# Mutating an antibody Fv against ParA

The target is the chromosome partitioning protein ParA from Hyphomicrobiales, a member of a family of ATPases that help segregate bacterial DNA. The site is a largely helical surface that mixes nonpolar side chains with acidic and basic ones, bordered by loops.

Target sequence: MIGFPKFGGGGNGSAPRTRVLALANQKGGVGKTTTAINLGTALAAVGERVLIIDLDPQGNASTGVGAEDRTVSTFEVMSGTGTLKDARFQTTVPGLTISPATIDLMAFERETGMASGRHYRLRDAIAAMTAAEDPEERTTYVLIDCRRA

Starting Fv: VH: DVQLQESGPSLVKPSQTLSLTCSVTGDPFILWVLSWIRKFPGNRLEYMGYVSLSGKQVYNPSLKSRISITRDTSKNQYYLDLNSVTTEDTATYYCANLILEYWGQGTLVTVSA VL: DIVLTQSPATLSVTPGNSVSLSCRASQSVGHNLHWYQQKSHESPRLLIKYVSERASGIPSRFSGSGSGTDFTLSINSVETEDFGMYFCQQFYGSRSTFGGGTKLEIK

In silico complex, binder last:
């Protein structure tokens, strides 16, 4: 598992910090999609407010948590036509939400590559979301379910 | 590598529908998020909208009631329809990919009585 | 909409000199600011993506900087092929918009 830098809620230090973790492929194990759902569920069970950002165009994590309405999805967030707030889908697990994936995400893999463009879009989207959230309901964990490799 | 080419009429009368085609050549098995952009006289660029890989249509709100962006995946062609045109729609029209790295050559459309 | 204001509207320069072009956003766009060149009778050409990352094949004399609302495209030692229009573009939030452009012309 590879983590990103932590994101804070604000400069005054009174709000909970948002932790951002990227889920990488695990050798010989169950796929990272199962890990994202299991870790997210476990964190929610101990009182964390969790968002899974599904970045796999196949959308297996999104399907696994029952995210059927993908009208606003992670693709819209990455393309700048939607926000994480609008893409956010409440799962049946209290405290666990997902930004669902669609096949449209393949456009980012082909056209931008996986480097700076992807990181800036995600960072800016997460920062915009946490800045707009009420402190008592602020997201405390973001789990990024990346495509293998 | 990837080549984009706009085609369609160069003259359209007011109140008619402007219809353009973007033909994409290169790898025939690649489907694109295809954007339309126009450039007005005076060098003002306007992003018009796109059609996504899954077929979602996203439009500039200023055009929303008049614009349609569609595709025919079997022909690797993408289409722009703009209804009820006025002389203010006179522009050079471009198609481009999602990140606006590959652009067509552009086609000038004049709206005139 | 996010309005991008480019200045100056026209910039006259002698080849060999360096210039800076300004783009100011009406609200923060983070790092989602890109630069294009358009010469007469040509399509726009992507120069700089994400503020400072040169697109493939773009000479090192082009560089970008800034963040948030204030951005700069710099051209070190302008060459005769650099004359033309320059546009900034944002694709952050609800929809993409372009600046009004800066015309770079020979002094």

Residues of the antibody's heavy and light chains carry the prefixes H: and L:, and unprefixed residues belong to the target. Numbering is sequential along each chain and follows no antibody scheme. All structures and binding effects described here are computed, not measured.

At the start, the heavy chain lies against Phe75 and hydrogen bonds to Asp104 and Glu111, while the light chain meets the helix bearing Tyr120, Arg121 and Asp124. Each round tests one mutation on the working design, the best found up to that point.

## Round 1: L:N32Q

L:N32Q leaves predicted binding essentially unchanged, and the working design stays as it is. In CDR-L1, L:Asn32 hydrogen bonds to Arg121 and Asp124. Glutamine, one methylene longer, keeps the Asp124 bond and rests against Arg121 instead of bonding to it, apparently an even trade.

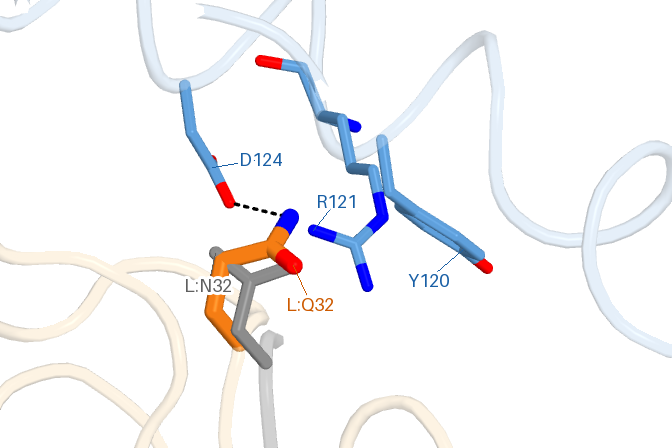
L:N32Q near Tyr120, Arg121 and Asp124, with the old side chain gray, the new one orange and target residues blue. Here and below, any dashes link polar atoms that lie close in one sampled model; some don't hold up in repeat predictions, and the text doesn't count them.

## Round 2: H:N97L

With H:N97L, computed binding goes down, so asparagine stays. H:Asn97 in CDR-H3 lies against Glu111 and hydrogen bonds to it. Leucine is similar in size but has no side-chain donor, and only grazes the glutamate. New contacts from H:Leu98 to Met114 and L:Lys49 to Gly113 seem not to repay the lost polar partnership.

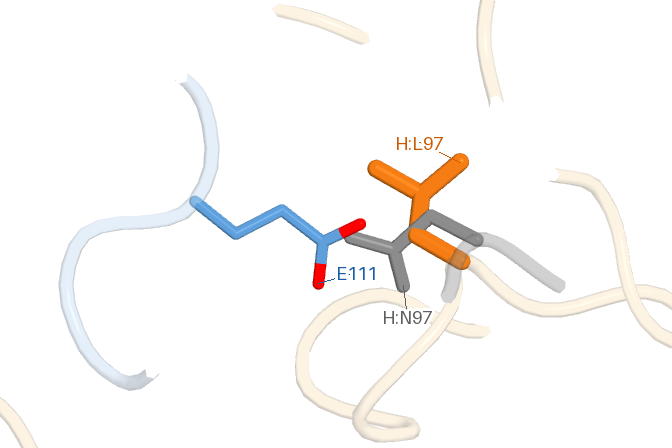
H:N97L beside Glu111.

## Round 3: L:N32K

The L:N32K variant is predicted to bind more weakly and is dropped. Lysine might pair with Asp124, but it holds no lasting contact, and both of asparagine's hydrogen bonds disappear. Nearby Arg121 may repel the added positive charge. H:Tyr50 also loses its packing against Thr81, as does L:Phe91 against Arg121.

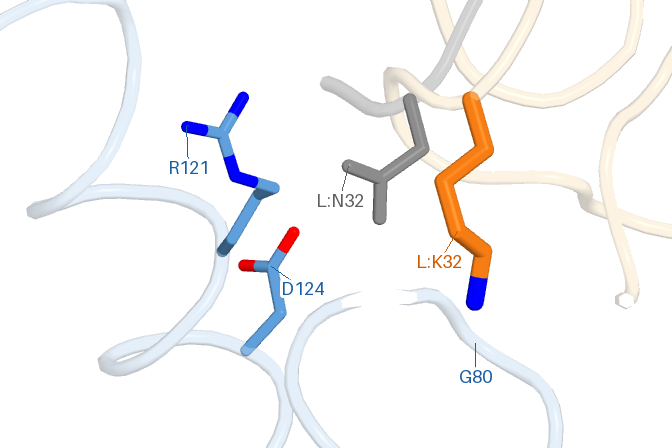
L:N32K with Gly80, Arg121 and Asp124.

## Round 4: H:K56D

Predicted affinity falls sharply with H:K56D, which is discarded. H:Lys56 in CDR-H2 forms a salt bridge with Glu76 and hydrogen bonds to the backbone of Arg70 and Thr71. The aspartate variant cannot be placed reliably on the target, so its contacts are unknown. Repulsion is a plausible cause, since the mutation brings a carboxylate toward Glu76 and Asp104.

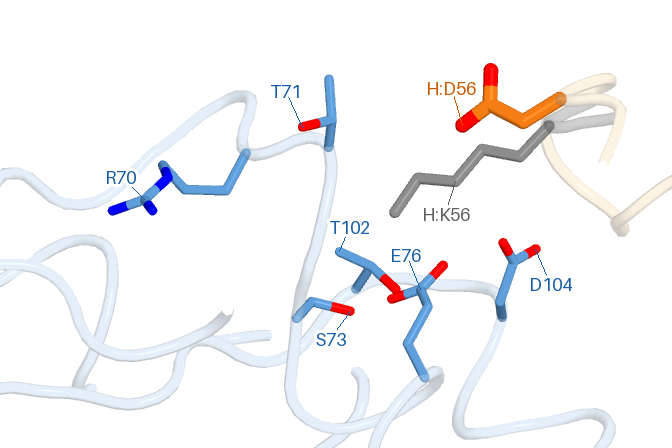
H:K56D with Arg70, Thr71, Glu76 and Asp104.

## Round 5: L:H31D

L:H31D makes little difference to computed binding and is not adopted. L:His31 in CDR-L1 lies against Tyr120 and hydrogen bonds to Arg123 and, through its own backbone, Asp124. Aspartate exchanges these for a salt bridge to Arg121, while other light-chain contacts with Ser116, Gly117 and Arg121 lapse. The new charge pair may just offset those losses.

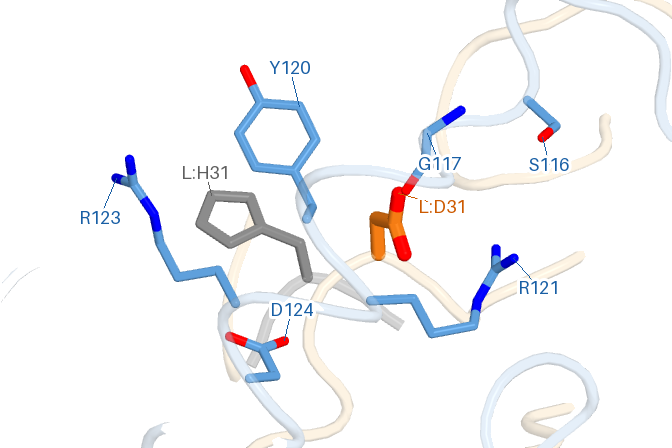
L:H31D near Tyr120, Arg121, Arg123 and Asp124.

## Round 6: L:Y92F

Predicted binding is improved by L:Y92F, and this variant becomes the working design. L:Tyr92 in CDR-L3 only brushes Gly80 and Asp124, whereas phenylalanine settles against Asp124. Its neighbor L:Phe91 shifts its packing from Arg121 to Thr81. Removing a hydroxyl that had no bonding partner on the target probably lets the ring sit closer to the helix.

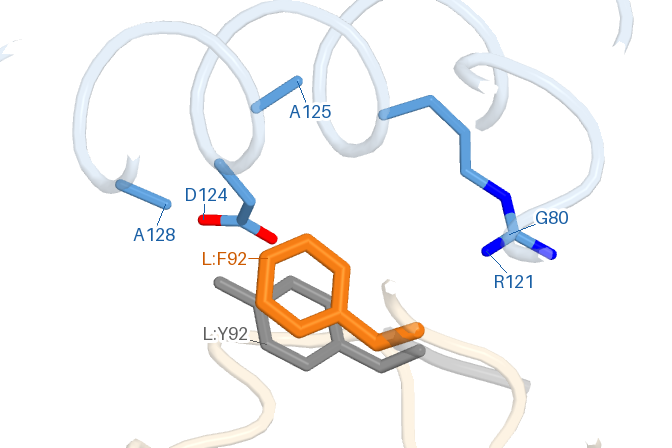
L:Y92F with Gly80, Asp124 and Ala128.

## Round 7: H:V33W

Computed binding drops steeply with H:V33W, so valine is retained. In the working design, H:Val33 of CDR-H1 fits against Phe75 and Ala107. Tryptophan yields no trustworthy model of the complex. Although both residues are hydrophobic, the indole is probably too large for this space.

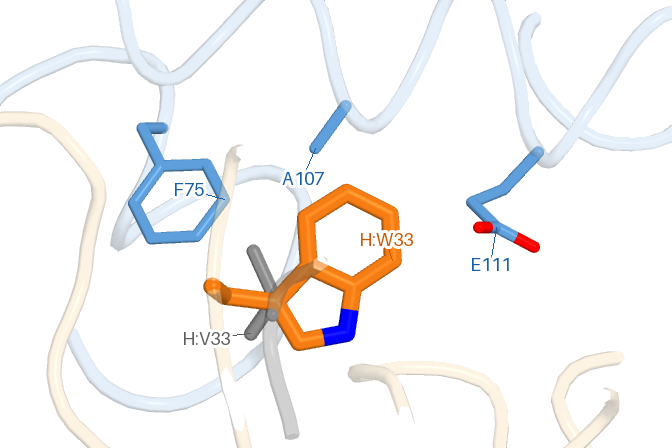
H:V33W near Phe75, Ala107 and Glu111.

## Round 8: L:N32Y

L:N32Y lowers predicted affinity and is set aside. Tyrosine lies against Arg121 and hydrogen bonds to the backbone of Val77 and Arg121, but gives up asparagine's bond to Asp124. Neighboring bonds from L:His31 to Arg123 and L:Phe91 to Arg121 also go, despite heavy-chain gains at Ile103 and Asp104. Both lysine and tyrosine lose the Asp124 bond that glutamine keeps, suggesting that it matters.

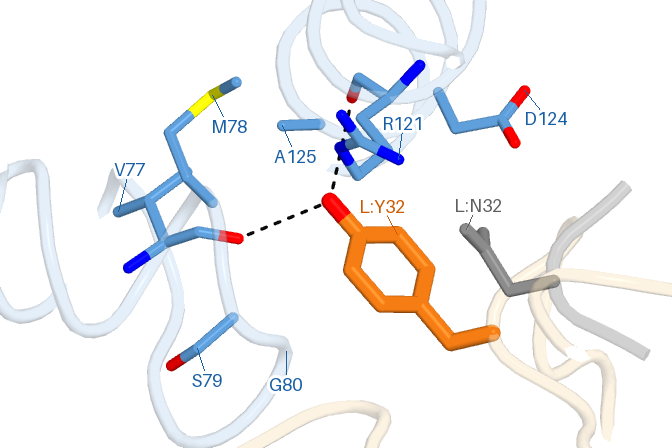
L:N32Y with Val77, Arg121 and Asp124.

## Round 9: H:I99F

The H:I99F variant is predicted to bind more tightly and takes over as the working design, which now includes L:Y92F as well. H:Ile99 in CDR-H3 touches only Thr112. Phenylalanine reaches Ser79, Phe108, Glu111, Met114 and Arg121, although H:Trp32 loses contact with Glu111. The ring appears to fill a recess lined by aromatic and methionine surfaces and the aliphatic stems of charged residues.

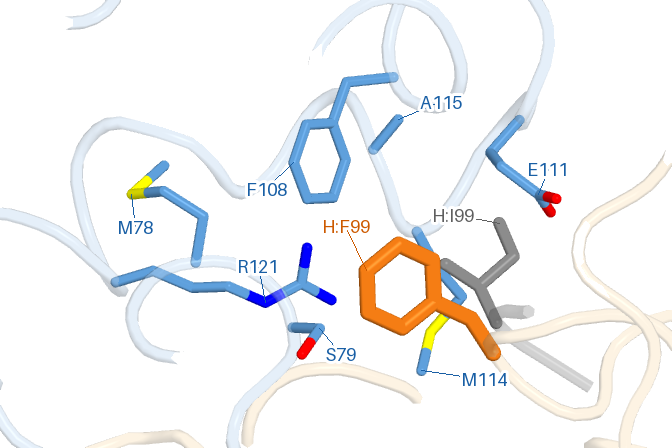
H:I99F among Ser79, Phe108, Glu111, Met114 and Arg121.

## Round 10: L:N32Q

Tested on this newer background, L:N32Q again has no clear effect on predicted affinity, and asparagine remains. Glutamine preserves the Asp124 bond and adds bonds to Arg121 and the Tyr120 backbone. However, L:Gly93 and L:Ser94 lose their backbone bonds to Gly80, so gains in one loop may be canceled in another.

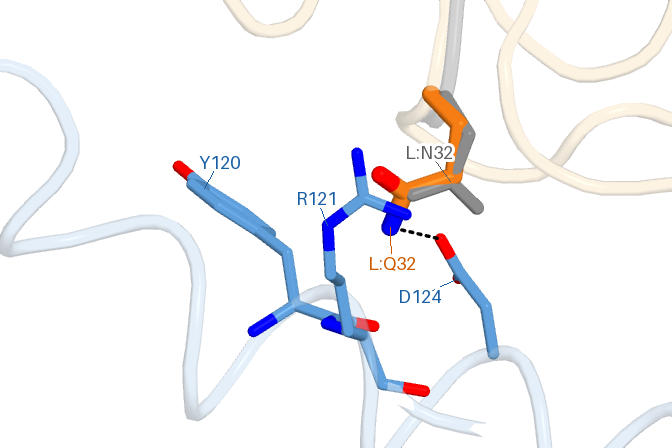
L:N32Q beside Tyr120, Arg121 and Asp124.

## Round 11: L:R54L

Predicted binding is unchanged by L:R54L, which is not carried forward. Neither arginine nor leucine at this CDR-L2 position stays in touch with the target, which probably explains why removing the charge matters so little.

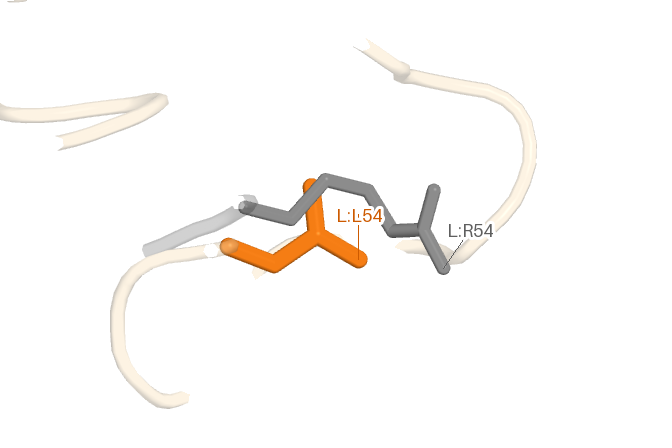
L:R54L, with no target residue close enough to be drawn.

## Round 12: H:K56N

H:K56N leaves computed binding about level, and lysine is kept. Asparagine replaces the salt bridge and the backbone bonds to Arg70 and Thr71 with a hydrogen bond to Glu76. Set beside round 4, this suggests that a neutral donor suffices, and that aspartate's penalty comes from its negative charge more than from the loss of lysine.

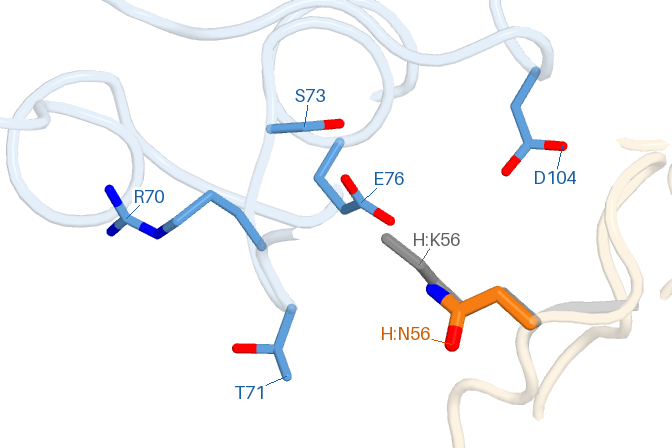
H:K56N with Arg70, Thr71 and Glu76.

## Round 13: H:Y50P

Predicted affinity falls with H:Y50P, and the mutation is rejected. H:Tyr50 in CDR-H2 lies against Phe75 and Thr81 and hydrogen bonds to the latter. Proline maintains none of these contacts. Losing the aromatic ring and its hydroxyl is the likely cause, though proline may also strain the backbone.

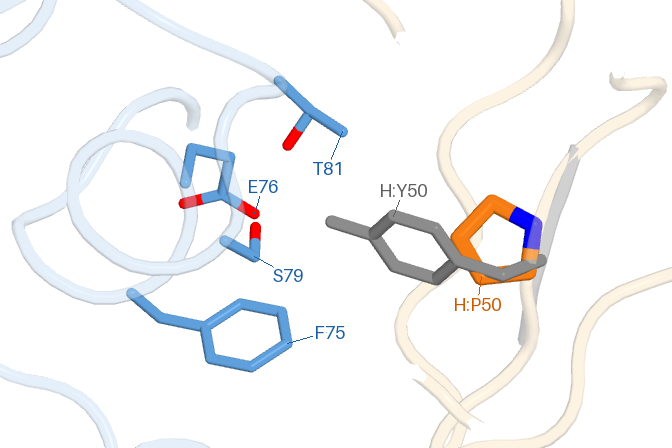
H:Y50P near Phe75 and Thr81.

## Round 14: L:S94R

With L:S94R, predicted binding holds roughly steady, so the working design stands. L:Ser94 in CDR-L3 makes a backbone hydrogen bond to Gly80. Arginine instead lies against Thr83 and forms a salt bridge with Asp86, while the backbone bond of L:Gly93 moves from Gly80 to Gly82. The loop seems to exchange one attachment for another of similar worth.

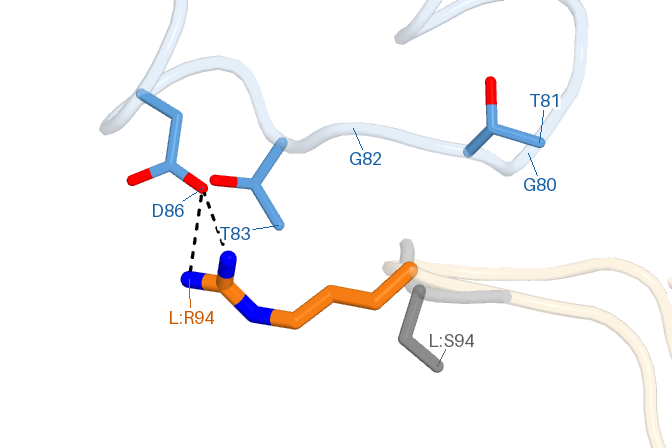
L:S94R with Gly80, Gly82, Thr83 and Asp86.

## Round 15: L:V29A

L:V29A reduces predicted binding, so valine stays. Both side chains at this CDR-L1 position have only marginal contact with Asp124, so the contacts do not explain the result. Valine may help support the loop from within.

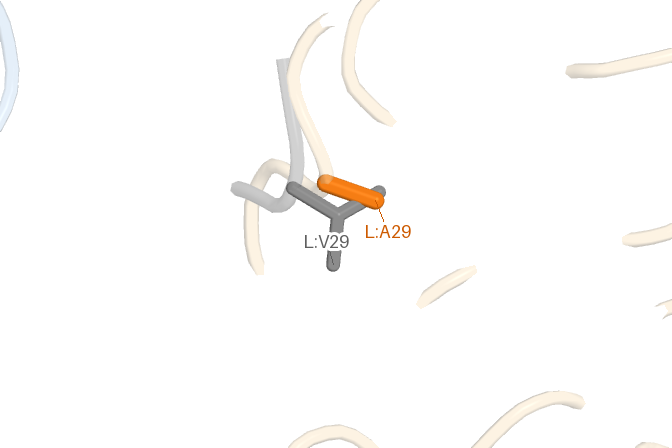
L:V29A, with no target residue near enough to be shown.

## The resulting design

The best design overall carries L:Y92F and H:I99F. It is predicted to bind much more tightly than the starting Fv, though its modeled interface is only moderately certain.

Final Fv: VH: DVQLQESGPSLVKPSQTLSLTCSVTGDPFILWVLSWIRKFPGNRLEYMGYVSLSGKQVYNPSLKSRISITRDTSKNQYYLDLNSVTTEDTATYYCANLFLEYWGQGTLVTVSA VL: DIVLTQSPATLSVTPGNSVSLSCRASQSVGHNLHWYQQKSHESPRLLIKYVSERASGIPSRFSGSGSGTDFTLSINSVETEDFGMYFCQQFFGSRSTFGGGTKLEIK

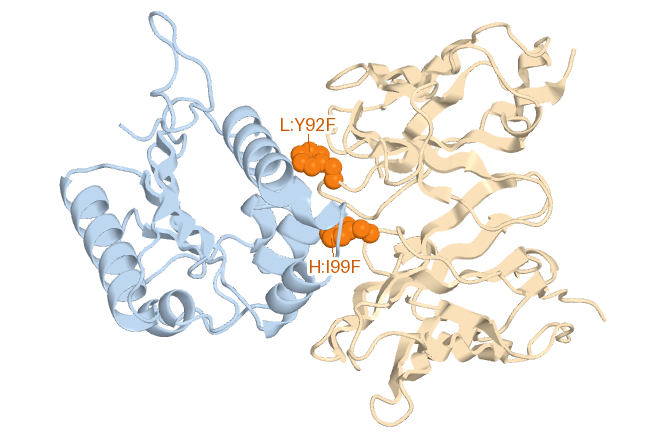
The final complex, with the target pale blue, the binder pale orange and side chains that differ from the start shown as orange spheres.

## What the predictions favor against ParA

The predictions favor phenylalanine at two positions: H:Phe99 in the recess around Phe108, Met114 and Arg121, and L:Phe92 against Asp124 and Ala128. Around Phe75, they favor compact H:Val33 alongside aromatic H:Tyr50, which also bonds to Thr81.

The target's acidic residues appear to want hydrogen-bond donors: H:Asn97 for Glu111, asparagine or glutamine at L:32 for Asp124, and lysine or asparagine at H:56 for Glu76. H:Ser52 and H:Ser54 bond to Asp104 in both the starting and final models, but their importance is untested.

The models argue most strongly against negative charge at H:56 and tryptophan's bulk at H:33. They also disfavor leucine at H:97, proline at H:50, lysine or tyrosine at L:32, and trimming L:Val29. New salt bridges from L:31 or L:94 come at the expense of existing contacts and bring no clear predicted gain.